# Side-chain swaps in a minibinder for a transglycosylase SLT domain-containing protein

The target was a transglycosylase SLT domain-containing protein from Alphaproteobacteria.

Target sequence: MTNAPAPPPGLSPRHLFLYVVRPTVATLMGPDVPGMASDAAVELLMGTIAQESGFRALDQITSAADRTIGPAYGLYQIEPATLDDLYDNFLRFRPSLAARLAGLAASWPSTTMQLVTNLSYATAVARLLYYRSPVRLANPGDIEGHARVWKQVYNTPKGKGRPEDFVANYRRLVAPYL

Starting binder: MKLTKEELKKEAEEFAKALPNDPVSKENGIKVAAHYLKKIDNPDALDIWKKAFYKKFGKDGIDDLFKEFLK

Backbone model:
Amino acid sequence: MTNAPAPPPGLSPRHLFLYVVRPTVATLMGPDVPGMASDAAVELLMGTIAQESGFRALDQITSAADRTIGPAYGLYQIEPATLDDLYDNFLRFRPSLAARLAGLAASWPSTTMQLVTNLSYATAVARLLYYRSPVRLANPGDIEGHARVWKQVYNTPKGKGRPEDFVANYRRLVAPYL
Amino acid sequence: MKLTKEELKKEAEEFAKALPNDPVSKENGIKVAAHYLKKIDNPDALDIWKKAFYKKFGKDGIDDLFKEFLK
Repeated sequence: MTNAPAPPPGLSPRHLFLYVVRPTVATLMGPDVPGMASDAAVELLMGTIAQESGFRALDQITSAADRTIGPAYGLYQIEPATLDDLYDNFLRFRPSLAARLAGLAASWPSTTMQLVTNLSYATAVARLLYYRSPVRLANPGDIEGHARVWKQVYNTPKGKGRPEDFVANYRRLVAPYL
Repeated sequence: MKLTKEELKKEAEEFAKALPNDPVSKENGIKVAAHYLKKIDNPDALDIWKKAFYKKFGKDGIDDLFKEFLK
């Protein structure tokens, strides 16, 4: 009988689940945002990390010939324009929620760079990107449903990610560690 | 964005009230306020937002932070 493969190098999915993702969505809760914290939201965010960065890519120059940093930042691969839009067109109308998000930020570095350096802030932003969408979350345990929500809401027009890849990454990188 | 004085006051007071009571949250809250203020078309907006922060945190350092983040 073969053993399960070793986890890939990177941040521990179990530690992110316990100490970052669950507590972060709980911190965003309030009567103004029903459904913010749920098992479904936590599962979706964990799958999003798995699909977007594999728990290891933060934002990097990919080769000597390509020395540009990509347009997306951190474990959740969030673009600065997406973050600006969240503030301008969603949080602007929800001052209490905006203040809760501000409370998760550090004083340094820039808020954009904190998408890389501040795991709780990045998680909160990713949660809000899903929350602002009218698309209903899938039920807990519904990996294929999480893939569909990710594809509809989070995948960018330039993205070529497939729901099948999300499912495979979730089963490999997330499911053993929840 | 064009808002009335009363809308701005309600927003600013709600935002400041909801911030945690620590210096890091004060600074980050003012960063967010400054981001909004750059896009608000109302000459009273800065004073209204400053007063909401004075109410929450007192006056010390508030004006300098707003000046810094509105550059």

Every structure and binding outcome here came from computation, and none was measured.

## Isoleucine in place of Leu3 and Leu8

This variant was predicted to perform far worse than the starting design, which remained the template. Both leucines, one in the opening loop and one in helix 1, had only grazed target Arg92. Ile3 still did, but Ile8 had no stable contact, and binder Met1 lost its packing against Arg92. Such modest changes did not readily explain so large a loss.

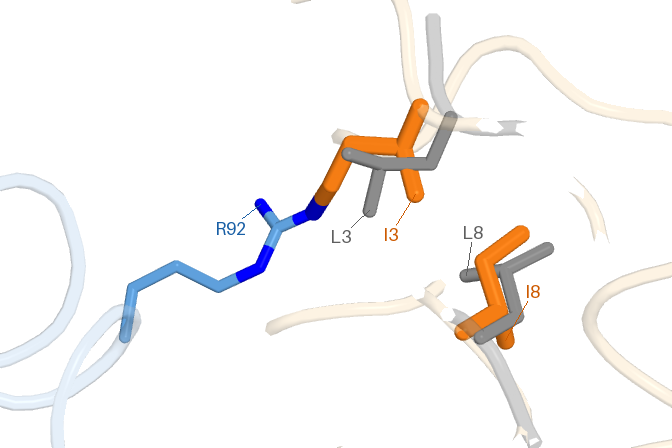
Isoleucine in place of Leu3 and Leu8 near target Arg92, with old side chains gray, new ones orange and target residues blue. Dashes in these pictures mark polar contacts in a single prediction; the text goes by what most predictions agree on, which may be fewer bonds.

## Phenylalanine in place of Leu19, arginine in place of His35

The predicted consequence was greatly weakened binding. In the template, loop residue Leu19 rested against target Ala99, and His35 in helix 2 hydrogen-bonded to target Asp88. Both replacements were larger, but the variant could not be placed reliably, so neither could be singled out.

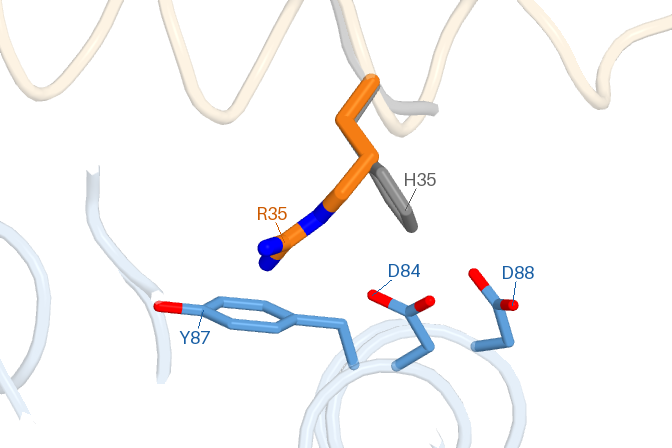
Arginine in place of His35, laid onto the template's pose near target Asp84, Tyr87 and Asp88.

## Valine in place of Phe15, arginine in place of Lys39

Compared with the template, this variant was expected to bind far more weakly. Phe15 in helix 1 had covered target Pro95, Ala98 and Ala99, while Lys39 in helix 2 formed a salt bridge with target Asp88. No dependable complex emerged. Arginine kept the positive charge, whereas the smaller valine may have left that nonpolar patch poorly covered.

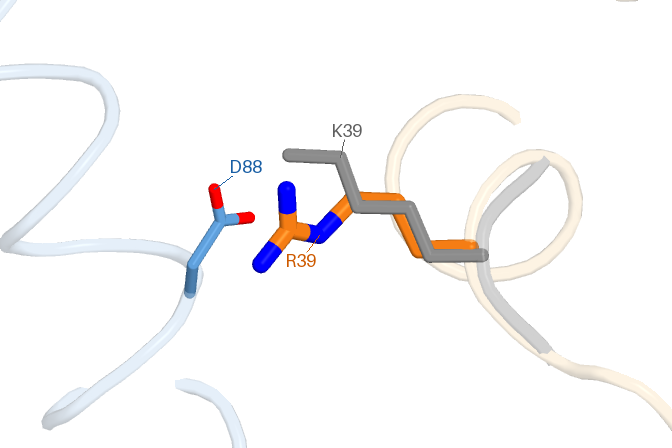
Arginine in place of Lys39, superimposed on the template's pose beside target Asp88.

## Glutamine in place of Glu11, asparagine in place of Phe15, threonine in place of Val24

These swaps fell far short of the template in the prediction, and the binding geometry was uncertain. Glutamine removed the charge with which Glu11, in helix 1, had paired with target Arg92. The other swaps put polar groups where Phe15 had met the target's Pro95 patch and Val24, in helix 2, had met target Ala106. Burying such groups without partners is generally costly.

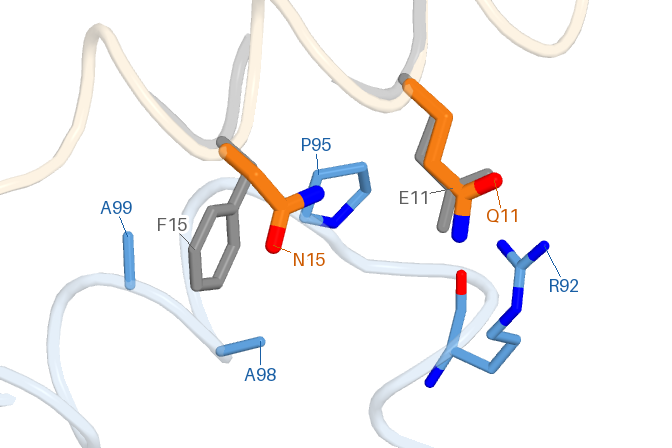
Asparagine in place of Phe15 and glutamine in place of Glu11, overlaid on the template's pose near target Arg92, Pro95, Ala98 and Ala99.

## Asparagine in place of Glu11, aspartate in place of Leu19

With these swaps, the modelled binder held the target far less firmly and found no convincing position. Asparagine was shorter than the glutamate that had reached target Arg92 and Pro95. Aspartate put a charge where leucine had met the methyl group of target Ala99, plausibly a poor match.

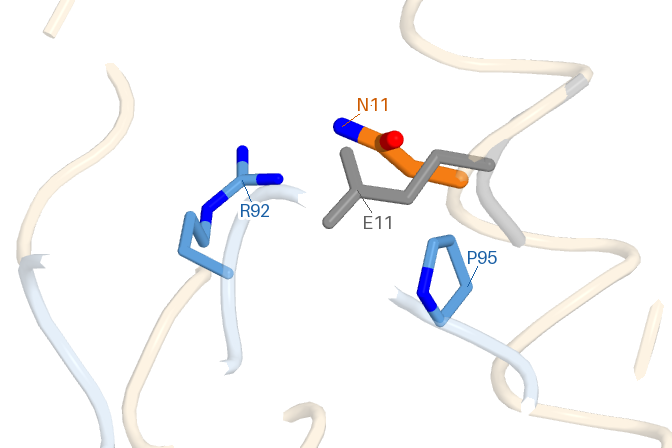
Asparagine in place of Glu11, laid onto the template's pose near target Arg92 and Pro95.

## Arginine in place of Glu11 and Lys39, glycine in place of Pro20

The target was predicted to be engaged far worse than by the template. The swaps altered the binder's salt-bridge partners for target Arg92 and Asp88, and removed a proline that lay against target Gly103. Glycine may have loosened that binder loop, but without a trustworthy structure the cause stayed open.

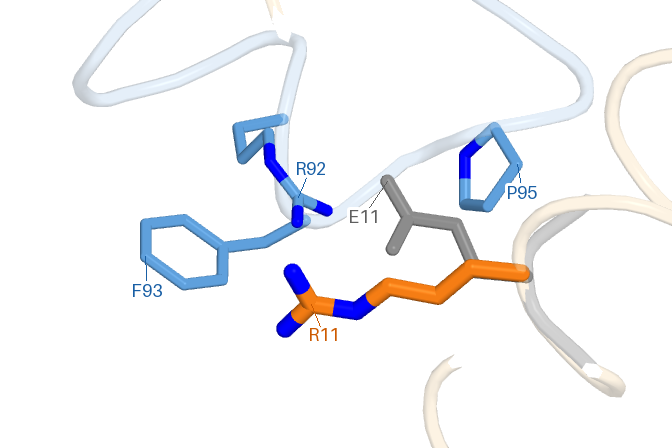
Arginine in place of Glu11, superimposed on the template's pose near target Arg92, Phe93 and Pro95.

## Alanine in place of Met1, valine in place of Ala18, glutamate in place of Ile40

This variant was predicted to perform better and became the template. Val18 in helix 1 kept alanine's contact with target Ser96 and also reached Ala99. In the loop after helix 2, Glu40 replaced simple packing against target Arg92 with a salt bridge. These gains may have outweighed the loss of contact between binder residue 1 and Arg92, and between binder Asn28 and target Ala102.

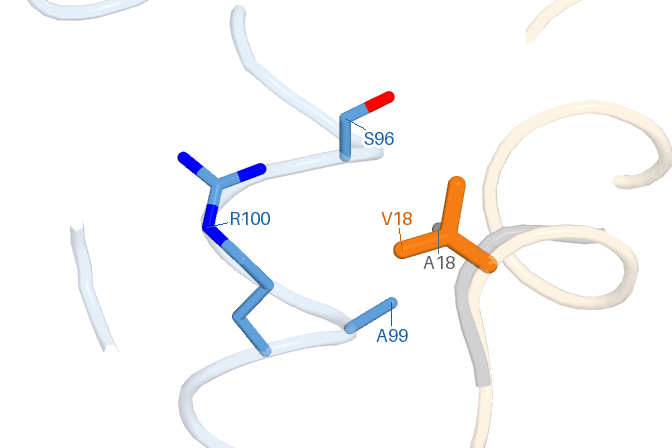
Valine in place of Ala18 near target Ser96, Ala99 and Arg100.

## Alanine in place of Val18, glutamine in place of Lys31, phenylalanine in place of Tyr36

The computed consequence was much weaker binding, and the template stood. Val18 had touched target Ser96 and Ala99. In helix 2, Lys31 had hydrogen-bonded to the backbone of target Ser107, and Tyr36 had leaned on target Tyr87 and Arg92. The variant's placement was too uncertain to show which swap mattered.

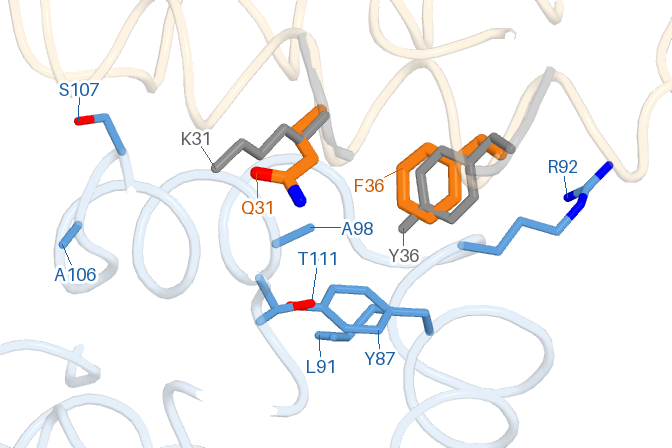
Phenylalanine in place of Tyr36 and glutamine in place of Lys31 near target Tyr87, Arg92 and Ser107.

## Alanine in place of Phe15, threonine in place of Val32

Beside the template, this variant was predicted to bind far more weakly, with no well-defined complex. Alanine removed the ring that covered target Pro95, Ala98 and Ala99. Threonine added a hydroxyl where Val32, in helix 2, had met target Tyr87. Both swaps plausibly eroded nonpolar packing.

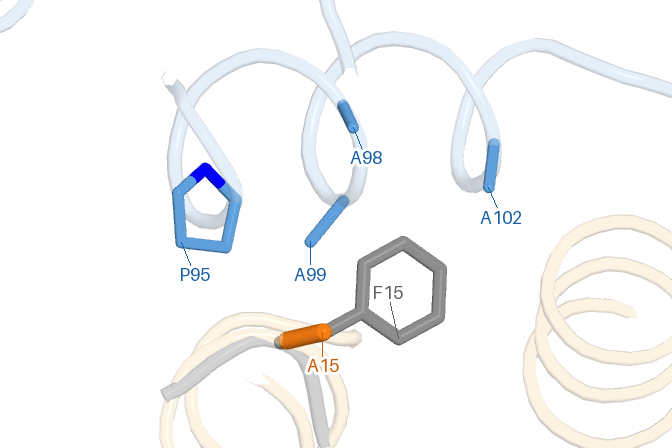
Alanine in place of Phe15, overlaid on the template's pose near target Pro95, Ala98 and Ala99.

## Alanine in place of Val18, arginine in place of His35

This pair outperformed the template in the prediction and was carried forward. Where histidine had hydrogen-bonded to target Asp88, the longer, charged Arg35 formed a salt bridge with target Asp84 and lay against Tyr87. Ala18 touched only target Ser96, and binder Asn28 regained target Ala102. Arginine seemed the likelier source of the gain, which cast suspicion on its earlier partner, Phe19.

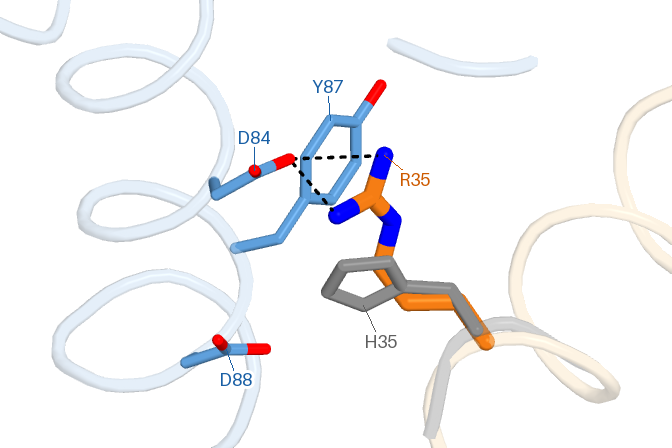
Arginine in place of His35 near target Asp84, Tyr87 and Asp88.

## Aspartate in place of Val32, phenylalanine in place of Tyr36

With these swaps, the binder was expected to hold the target far less firmly, so neither was kept. Phe36 gave up tyrosine's hydrogen bond to the backbone of target Arg92 but added contact with Leu91 and Ala98. Asp32 only skimmed target Tyr87, Ala98 and Ala102, and binder Glu11 lost its salt bridge to Arg92. A carboxylate facing that largely nonpolar surface was a probable liability.

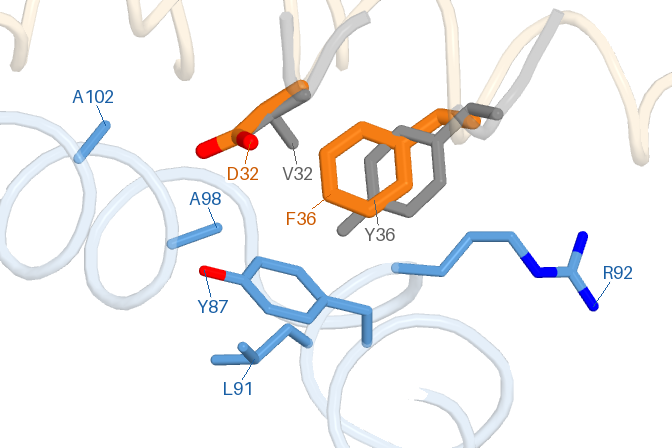
Phenylalanine in place of Tyr36 and aspartate in place of Val32 near target Tyr87, Leu91, Ala98 and Ala102.

## Lysine in place of Glu27, threonine in place of Asn28, leucine in place of Tyr36

Predicted engagement of the target was far worse than with the template, and no reliable arrangement was found. In helix 2, Glu27 had merely brushed target Ser107, but Asn28 had hydrogen-bonded to the backbone of target Ala105 and Ala106. The shorter threonine may have missed those bonds, while leucine removed the ring beside target Tyr87 and Arg92.

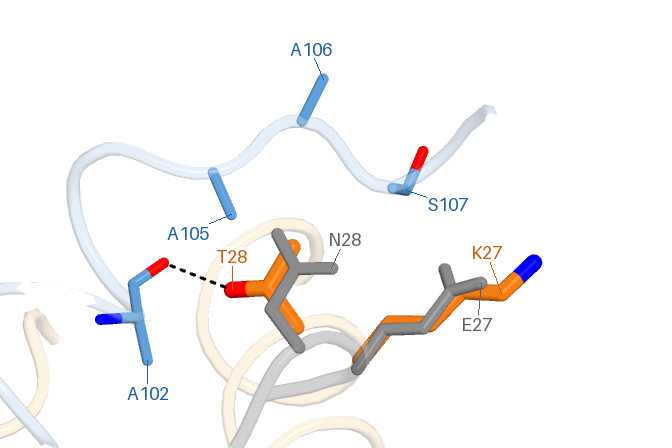
Threonine in place of Asn28 and lysine in place of Glu27 near target Ala105, Ala106 and Ser107.

## Valine in place of Leu8, phenylalanine in place of Tyr36

This variant was computed to perform better and became the template. Val8 made no lasting target contact. Phe36 lacked tyrosine's backbone hydrogen bond and its contact with target Tyr87, but settled against Leu91, Arg92 and Ala98, a setting that appeared to suit a nonpolar ring. Binder Arg35 gained a salt bridge to target Asp88, while Lys31 lost its bond to target Ser107. The earlier losses involving Phe36 thus probably reflected the accompanying swaps.

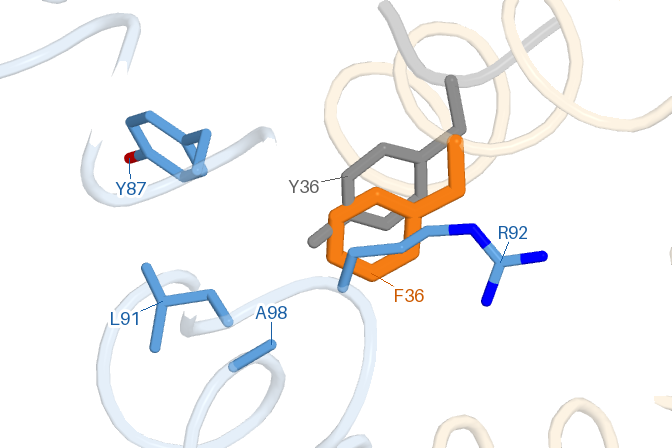
Phenylalanine in place of Tyr36 near target Tyr87, Leu91, Arg92 and Ala98.

## Arginine in place of Glu11, serine in place of Asn21, isoleucine in place of Phe53

The predicted consequence was stronger binding, and all three swaps entered the template. Arg11 lay against target Phe93 and Pro95, where its long side chain could offer packing, although the salt bridges from binder positions 11 and 40 to target Arg92 disappeared. Binder Phe36 reached target Tyr87, and Lys39 reached Arg92. Loop position 21 and position 53 in helix 3 had no stable target contact before or after, but indirect effects remained possible.

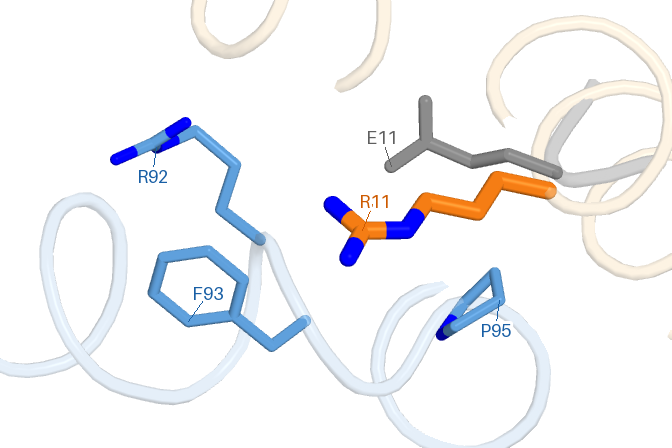
Arginine in place of Glu11 near target Arg92, Phe93 and Pro95.

## Aspartate in place of Glu14, leucine in place of Ala18, valine in place of Pro20

Relative to the template, this variant was expected to bind far more weakly. The binder shifted on the target. Asp14 in helix 1 lost glutamate's packing and hydrogen bond with target Ser96, Leu18 met Pro95 instead of Ser96, and Val20 lacked proline's contact with target Gly103. Binder Arg11 also left target Phe93 and Pro95. Shortening one side chain while enlarging its helical neighbor may have upset the fit.

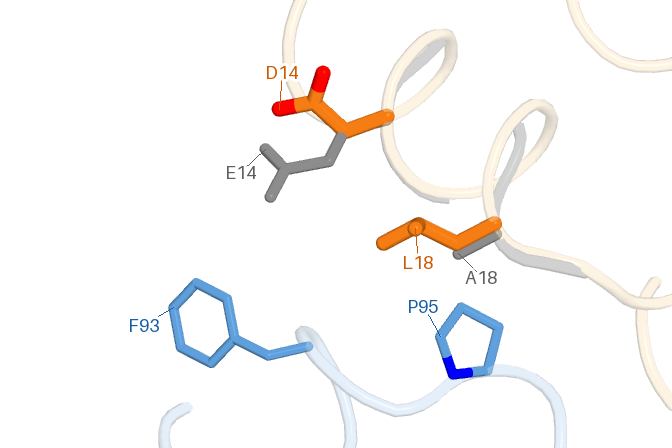
Leucine in place of Ala18 and aspartate in place of Glu14 near target Phe93 and Pro95, with the old binder laid onto the new pose.

## Glutamate in place of Arg11, tyrosine in place of Phe36

These reversions underperformed the template in the prediction and were dropped. Binder Glu11 and Glu40 again formed salt bridges with target Arg92, and Tyr36 hydrogen-bonded to the backbone of target Leu91 and Arg92. However, the binder lost packing against target Phe93 and Ala98, and both Val32 and residue 36 lost target Tyr87. Packing here seemed to be worth more than the restored polar bonds.

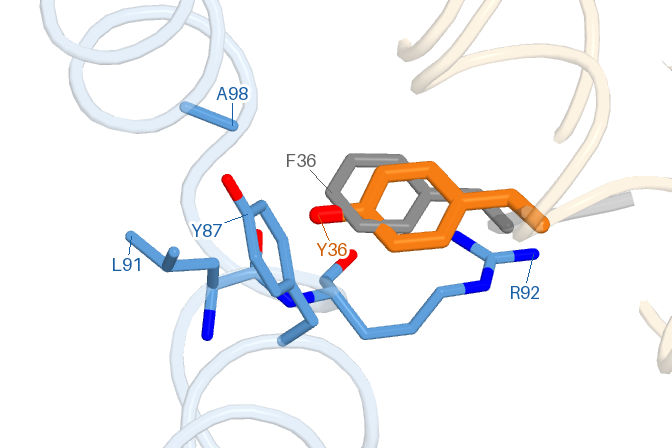
Tyrosine in place of Phe36 near target Tyr87, Leu91, Arg92 and Ala98.

## Tyrosine in place of Glu14, methionine in place of Phe15, isoleucine in place of Asn28

With these swaps, the modelled binder held the target far less firmly, in no clear orientation. Isoleucine could not supply Asn28's side-chain hydrogen bonds to the target's Ala105 and Ala106 backbone. Tyrosine added bulk beside target Ser96, and flexible methionine replaced the flat ring over Pro95. Any of these could have contributed.

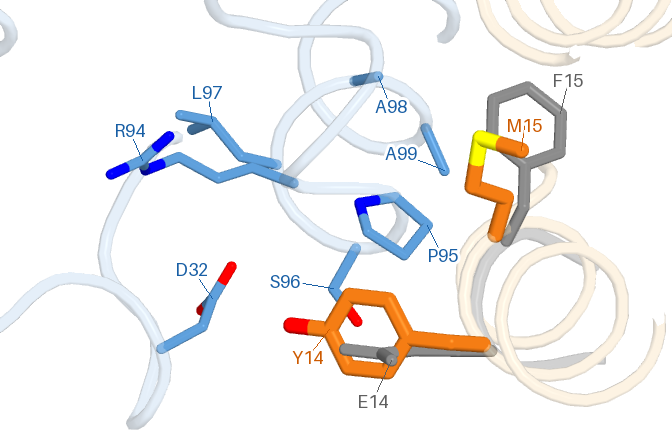
Tyrosine in place of Glu14 and methionine in place of Phe15, laid onto the template's pose near target Pro95, Ser96, Ala98 and Ala99.

## Glutamate in place of Arg11, tyrosine in place of Leu19

The target was predicted to be engaged far worse than by the template, which was retained. Glu11 again traded target Phe93 for a salt bridge with Arg92. Tyr19 kept leucine's contact with target Ala99 and extended to Ala102, but binder Asn28 lost Ala102 and Phe36 lost target Tyr87. As with phenylalanine earlier, a ring at position 19 may have been too bulky.

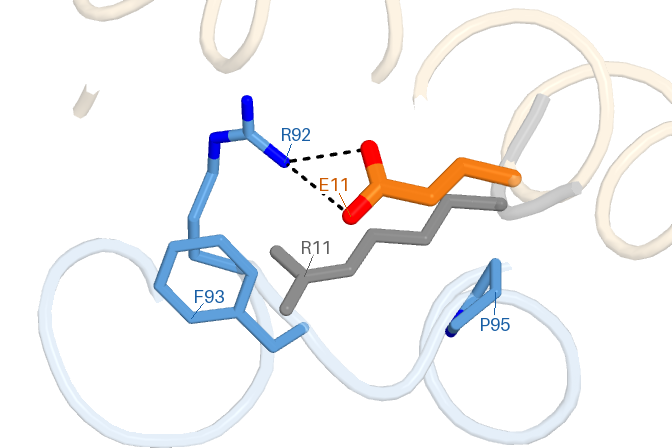
Glutamate in place of Arg11 near target Arg92, Phe93 and Pro95.

## The final design

The best design overall was the variant that introduced Arg11, Ser21 and Ile53, having inherited Ala1, Val8, Arg35, Phe36 and Glu40. It was predicted to bind far better than the starting design, with a confidently modelled interface.

Final binder: AKLTKEEVKKRAEEFAKALPSDPVSKENGIKVAARFLKKEDNPDALDIWKKAIYKKFGKDGIDDLFKEFLK

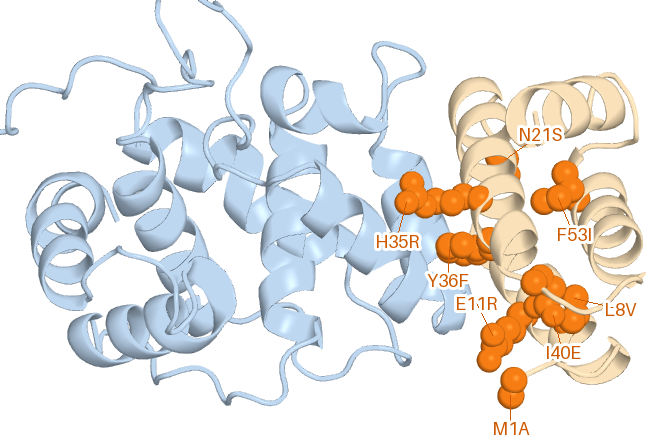
The final complex, with the target pale blue, the binder pale orange and side chains that differ from the start as orange spheres.

## What this target wanted from a binder

Because every variant combined swaps, preferences at single positions remained inferences. The predictions favored nonpolar coverage of the target surface from Tyr87 to Ala99: binder Phe15 over Pro95, Ala98 and Ala99, Leu19 against Ala99, Val32 against Tyr87, and Phe36 among Tyr87, Leu91, Arg92 and Ala98. Binder Pro20 and Val24 extended the packing to target Gly103 and Ala106, and a small residue, alanine or valine, suited position 18.

Around this surface, the predictions favored positive charge at binder Arg35 and Lys39, facing the target's acidic Asp84 and Asp88. They also favored retaining binder Glu14 to hydrogen-bond with target Ser96, and Asn28 to bond with the backbone of target Ala105 and Ala106. Arg11 against target Phe93 and Pro95 was preferred in the final setting, and salt bridges to target Arg92 were dispensable.

The predictions argued against replacing Phe15 or Asn28, putting polar or charged residues at positions 19 and 32, enlarging position 19 to a ring, and giving up Pro20.